Substitutions in a Helical Minibinder Against ComK

The binder covered a largely acidic surface of the Bacillus competence protein ComK, where loops and strands rich in aspartate and glutamate lay beside a less polar helical patch. The structures and binding outcomes described here were all computational predictions, with no measurements behind them.

Target sequence: MEQTTSSYLSSILINTKRKIEKKIIMMEVMNDYLMDTSTYALLPYFHERYQTEIIDEDGIYYSEERPEEILRLSYLTYGASYEGRRDSVIYMTNYVQKTPILTFQEEKVISIPTHSPDHMDCAWIMYHQIRQLVPTNRNSCIIKLRNYTEIEVQASHQTMKQQMQKAGQTLDPGTGCPIYLL

Starting binder, 73 residues: MDLELVEEIVKILLEEEGLSAEEIAEILERRFKEKGLSKIERRYYRHKIRKTLKKKARELGRDYKEIRYKFLR

Predicted starting complex, target first:
């Protein structure tokens, strides 16, 4: 039995909500997942076997592959490398840190990292799927997605605001027009 | 990508309700081998098959979750 702290009650409520949501959807493993336009987020998952919790329009999936591995394999399948796509964004925008990645150029789909890609807490969120950022703690933020799912990331609200701004500039660097107007 | 193959496999999955997960895996392996697909190409075909299956099952009023367990590992 794990010992608890004064923040225990908040953790119980969040964990209870997640358990109910997982029970309704049914946990499902997909070790060969590839990103496409239905992808909402790739979340690091700290489990003895599964490394990624996948938020998709079709449901929540779990993979033994790390988030960055799924991302890299998806790009390889679509005929481009992660590094090439990152370099392109850097060339267009000069954003070198936590660079947004133009995942599906024709559909203008951008993946936003919450941390540097090699960070254990780094999540990847699809810019177009974000409805709202809600601050929670100094170092965390709740992201409300278009399908009304809520996820928590270990990056501050300010960090996520900056990432949203970078993604918008990546899509339209000359005008600053937000992606949601497209 | 051979969309006809994808649709053929999806049709099998929707129509052959008695197939086990093992029988489905054998069907996929045979078809992928006959086409000479690489490991990465097979991953892309599986991805497309799953997405197409969900759309078709929804259109038919079928329970995708009951069908997909046979396709997932």
């Amino acid at each position: 039995m794990e010992q608890t702290t004064s923040s225990y009650l908040s953790s119980i409520l969040i964990n209870t909500k997640r358990k109910i949501e997982k029970k309704i959807i049914m946990m499902e493993v997909m070790n060969d997942y590839l990103m496409d336009t239905s992808t909402y987020a790739l979340l690091p998952y700290f489990h003895e076997r599964y490394q990624t919790e996948i938020i998709d329009e079709d449901g929540i999936y779990y993979s033994e592959e790390r988030p960055e591995e799924i991302l890299r394999l998806s790009y390889l399948t679509y005929g481009a490398s992660y590094e090439g796509r990152r370099d392109s964004v850097i060339y267009m925008t000069n954003y070198v840190q936590k660079t947004p990645i133009l995942t599906f150029q024709e559909e203008k789909v951008i993946s936003i990292p919450t941390h540097s890609p090699d960070h254990m807490d780094c999540a990847w969120i699809m810019y177009h799927q974000i409805r709202q950022l809600v601050p929670t703690n100094r170092n965390s933020c709740i992201i409300k997605l278009r399908n009304y799912t809520e996820i928590e990331v270990q990056a501050s609200h300010q960090t996520m605001k900056q990432q949203m701004q970078k993604a918008g500039q990546t899509l339209d660097p000359g005008t600053g027009c937000p992606i949601y107007l497209l | 990508m051979d969309l006809e193959l994808v649709e053929e496999i999806v049709k099998i999955l929707l129509e052959e309700e008695g197939l086990s997960a093992e029988e489905i895996a054998e069907i996929l392996e045979r078809r992928f081998k006959e086409k000479g697909l690489s490991k990465i190409e097979r991953r892309y075909y599986r991805h497309k098959i799953r997405k197409t299956l969900k759309k078709k099952a929804r259109e038919l009023g079928r329970d995708y979750k009951e069908i997909r367990y046979k396709f997932l590992r």

The binder's helix 3 supplied most of the initial contacts. R43, R50, K51 and K54 formed salt bridges with the target, H47 hydrogen-bonded to target D36, and Y44 lay against target L34, T77 and Y78. R68 in helix 4 and L72 in the terminal loop both met target E28. Each step was made on the reference, the best design up to that point, and compared with it.

The first step, K54E in helix 3, ranked worse. The lysine had formed a salt bridge with target D58 and a hydrogen bond to its backbone. Glutamate exchanged these for a hydrogen bond to target Y61 and brought a negative charge near target E28, which binder L72 no longer contacted. Charge reversal beside acidic residues probably explained the decline.

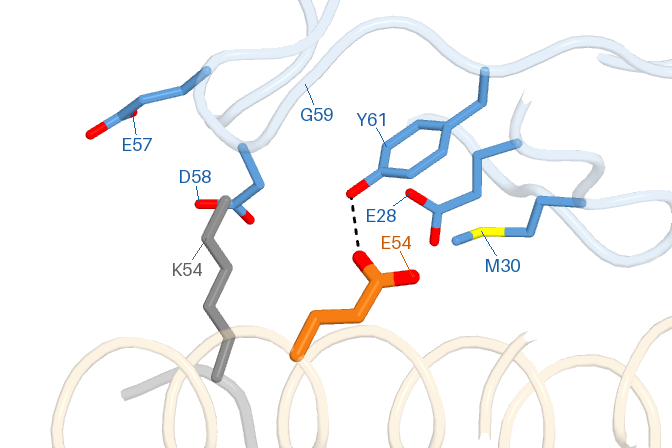
K54E near target E28, D58 and Y61, with the old side chain in gray, the new one in orange and target residues in blue. The close-ups each come from a single predicted structure, whose polar contacts are dashed; the text follows the consensus of the predictions, so the two can differ.

R68F/R73I was predicted to bind more weakly. R68 had lain against target E28 and paired with its charge, whereas phenylalanine only grazed it. At the binder's terminus, isoleucine gave up a faint contact with target V29. Binder K54 also switched its salt bridge from target D58 to E28. The lost R68 pairing was a plausible cause, although the substitutions were not tested separately.

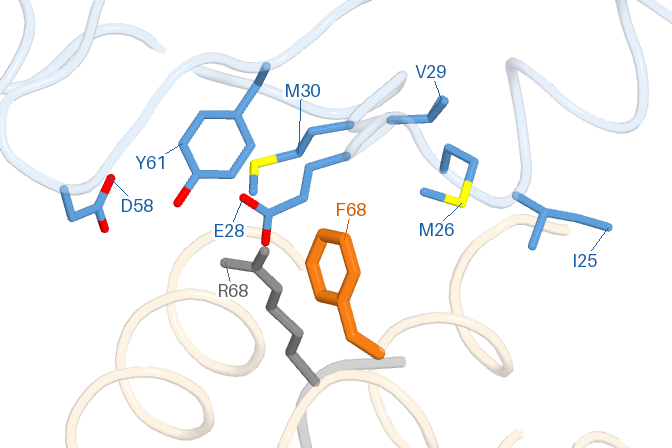
R68F with target E28, M30, D58 and Y61.

With I40D/K65N, the design ranked far worse. No reliable placement on the target emerged, so the new contacts could not be assessed. I40 in helix 3 had brushed target L73 and T77, while K65 in helix 4 had no lasting partner. A carboxylate may have been poorly suited to that mostly nonpolar patch, but a contribution from K65N could not be excluded.

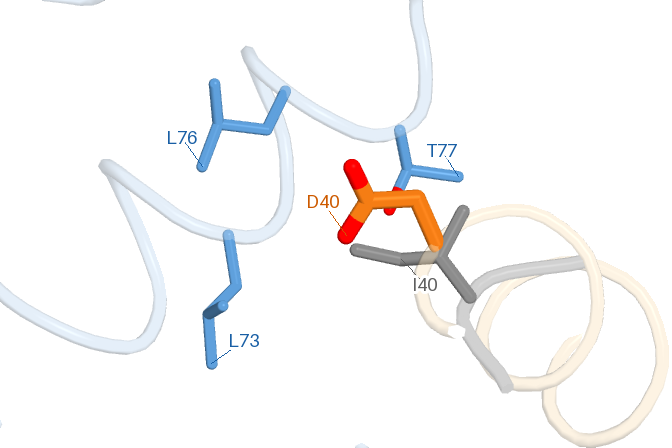
I40D beside target L73, L76 and T77.

Y44L, in helix 3, ranked better and became the reference. Tyrosine had rested against target L34, T77 and Y78, while leucine only skimmed L34 and T77. The smaller side chain may have let the helix sit more comfortably, but the contacts alone did not account for the gain.

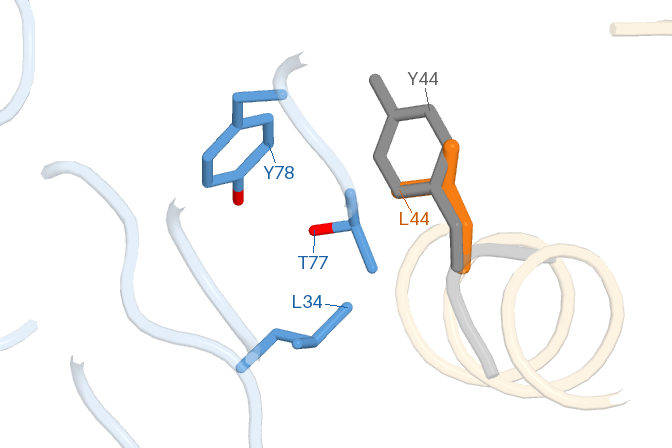
Y44L with target L34, T77 and Y78.

Tighter binding was predicted for L28R/I40L, and both substitutions were carried forward. Binder position 28, in helix 2, had no persistent target contact with either residue. At position 40, isoleucine had lain against target T77, and leucine instead reached target L76. Binder R50 also gained a hydrogen bond to the backbone of target D32. Leucine may have fitted the helical patch better, or the added arginine may have complemented the target's negative charge from a distance.

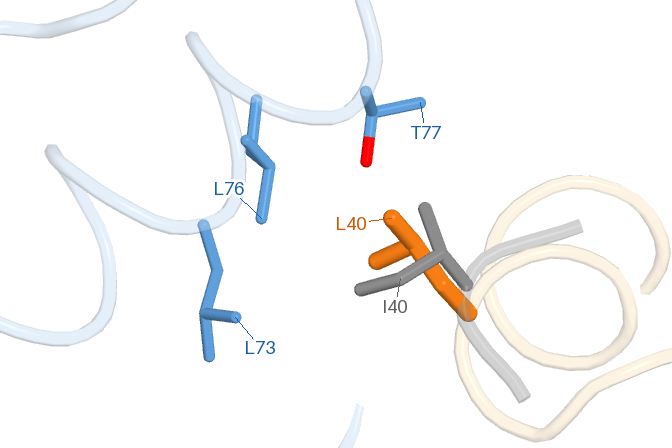
I40L with target L73, L76 and T77.

L3Q/I49M ranked better and was adopted as the reference. Neither position 3 in helix 1 nor position 49 in helix 3 made sustained contact with the target, before or after. The interface therefore offered no explanation, though an effect on the binder's own fold was possible.

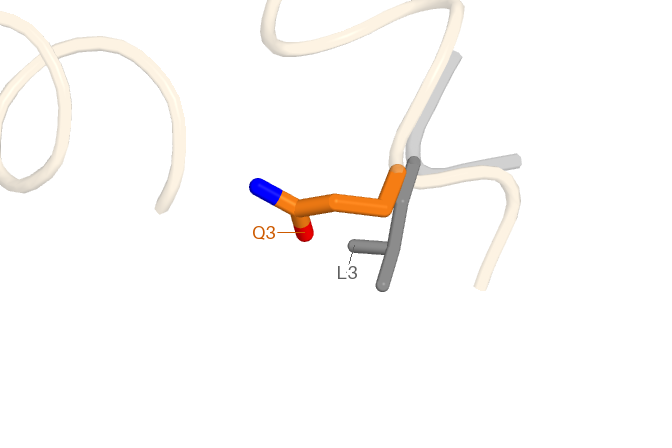
L3Q, with no target residue near enough to be drawn.

The single substitution R43I ranked worse. Isoleucine preserved the arginine's close contacts with target D32, L34 and L73, but could not reproduce its hydrogen bond to the backbone of target Y33 or its salt bridge with target E65. Binder R50 also lost its salt bridge with target D32. This suggested that arginine's charged tip contributed something that nonpolar contact alone could not supply.

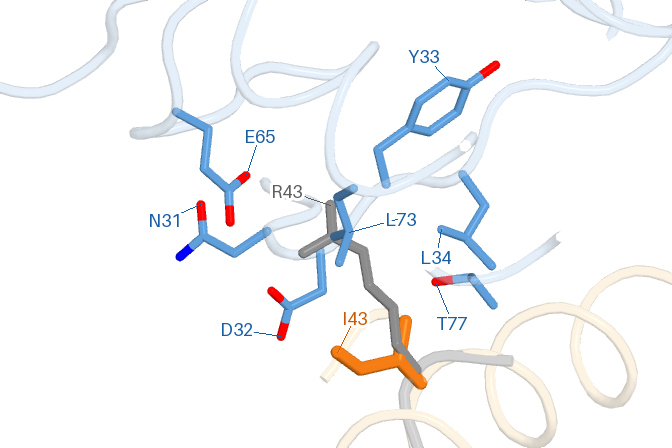
R43I among target D32, Y33, L34, E65 and L73.

Predicted binding was much weaker for L40V/L72F. L40 in the reference lightly touched target L73, L76 and T77, and the shorter valine reached only T77. L72 had nestled against target E28 and Y61, but phenylalanine found no stable contact, and binder Y69 met E28 instead. Both substitutions reduced contact at the ends of the interface, so either could have been responsible.

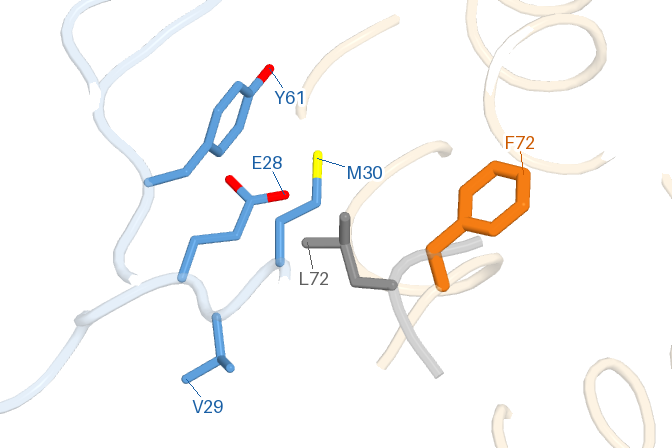
L72F near target E28, M30 and Y61.

L44R/L72V ranked far worse. Arginine replaced leucine's snug contact with target T77 by glancing contacts with L34 and T77, and valine lost hold of target E28 and Y61. A new hydrogen bond from binder R43 to the backbone of target D32 did not compensate. Since both a larger and a smaller residue had now disengaged at position 72, leucine's particular shape may have mattered.

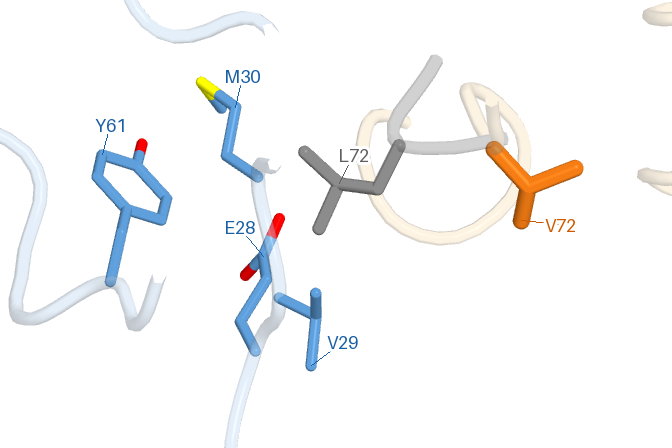
L72V near target E28, M30 and Y61.

For K51M/K54R, the prediction was weaker binding. K51 had formed salt bridges with target D36 and D58 and a hydrogen bond to target S38, while uncharged methionine kept only a slight contact with D36. Arginine at position 54 retained the salt bridge to target D58 but lost the one the reference made to E57. The reduced pairing with this acidic cluster was the likely cost.

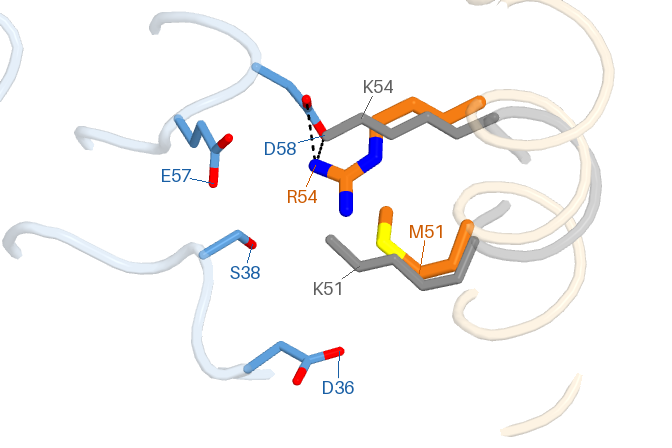
K54R and K51M facing target D36, S38, E57 and D58.

H47Q/R68M ranked far below the reference, and its bound arrangement was too uncertain to interpret. H47 had lain against target L34 and hydrogen-bonded to D36. R68 had come to form a salt bridge with target E28 and hydrogen bonds to Y61 and the D58 backbone. Methionine could supply none of these polar bonds, and glutamine lacked histidine's ring, but their separate effects remained unknown.

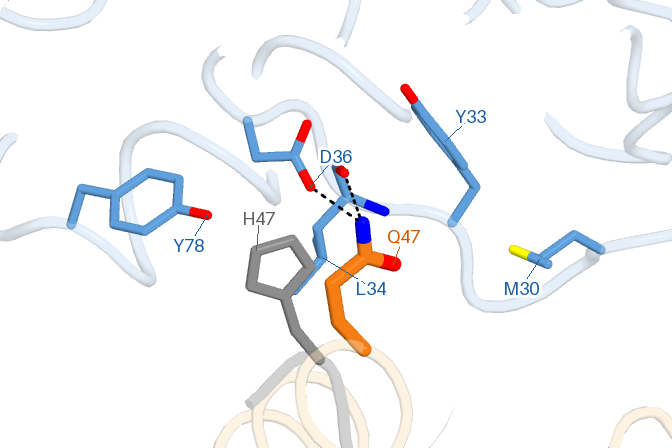
H47Q with target L34, D36 and Y78.

H47R/L72Y was predicted to bind far more weakly. Arginine stayed against target L34 and D36, but traded the hydrogen bond to D36 for bonds to target Y78 and the M35 backbone. Tyrosine, like the other replacements for L72, failed to engage the target, and binder R43 lost contact with target L73. The new hydrogen bonds apparently did not offset these losses.

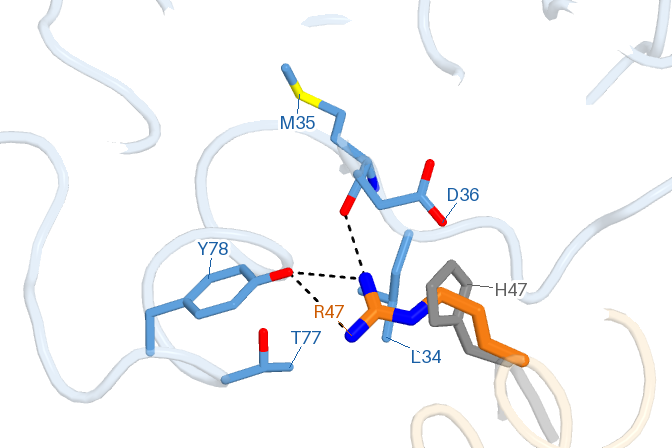
H47R with target L34, M35, D36 and Y78.

R43F ranked far worse, and the binder could no longer be positioned with confidence. Like isoleucine, phenylalanine had no means of bonding to target E65 or the Y33 backbone. Its rigid ring may also have fitted poorly between target D32, L34 and L73, which would explain the larger penalty.

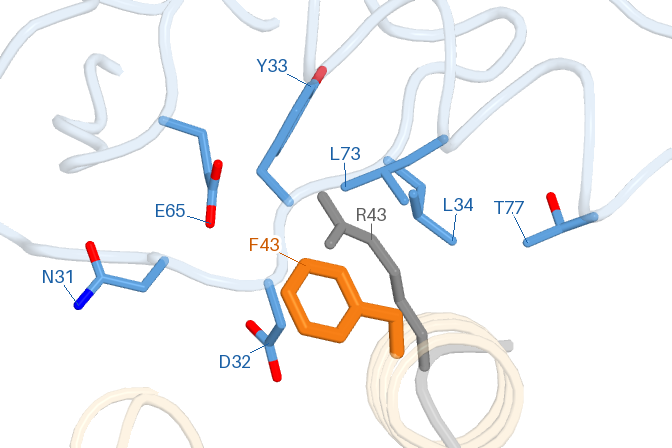
R43F among target D32, Y33, L34, E65 and L73.

Much weaker predicted binding followed R46F in helix 3. The arginine's salt bridge with target D32 gave way to a marginal contact. Farther along, binder K54 lost its salt bridge with target E57, Y64 left target D58, and R68 lost its bond to the D58 backbone, although binder K65 gained a salt bridge with target E28. Removing the charge seemed to have unsettled the wider interface.

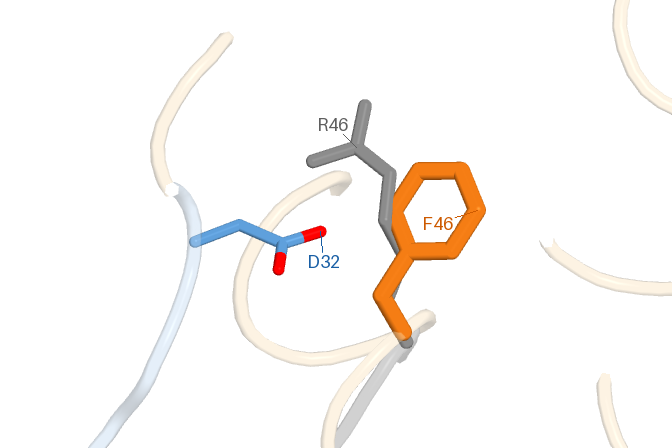
R46F beside target D32.

K51P/K54M ranked far worse. The complex had no dependable geometry from which to read contacts. The substitutions removed the lysines that had paired with target D36, E57 and D58, and proline may additionally have distorted helix 3.

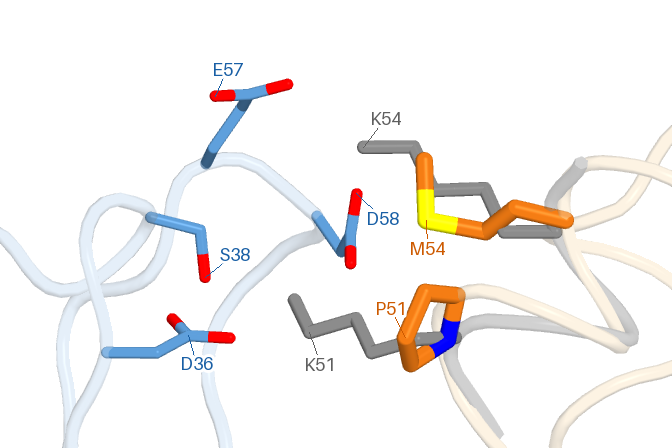
K54M and K51P, with the variant overlaid on the reference's pose, near target D36, S38, E57 and D58.

The best design was thus the reference carrying L3Q/L28R/I40L/Y44L/I49M. It ranked far better than the starting binder, and its interface was predicted with confidence.

Final binder: MDQELVEEIVKILLEEEGLSAEEIAEIRERRFKEKGLSKLERRLYRHKMRKTLKKKARELGRDYKEIRYKFLR

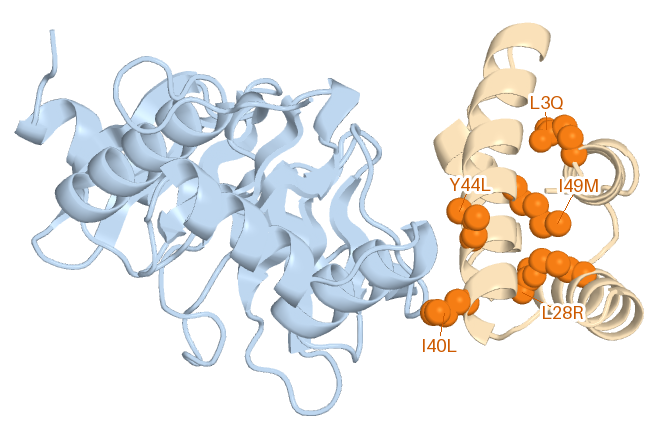
The final complex, with the target in pale blue, the binder in pale orange and side chains that differ from the start as orange spheres.

Overall, the predictions favored a positively charged binder face matched to ComK's acidic residues: R43 to target E65, R46 and R50 to D32, K51 and K54 to the D36, E57 and D58 cluster, and R68 to E28. They also favored keeping H47 against target L34 and D36, with leucine at binder positions 40 and 44 by the helical patch and at 72 against target E28 and Y61. Support was most direct for positions 43, 44, 46 and 54, which were changed singly; R50 was never varied. The predictions disfavored acidic residues at the interface, nonpolar replacements for the salt-bridging side chains, proline within helix 3, and valine or aromatic residues in place of L72.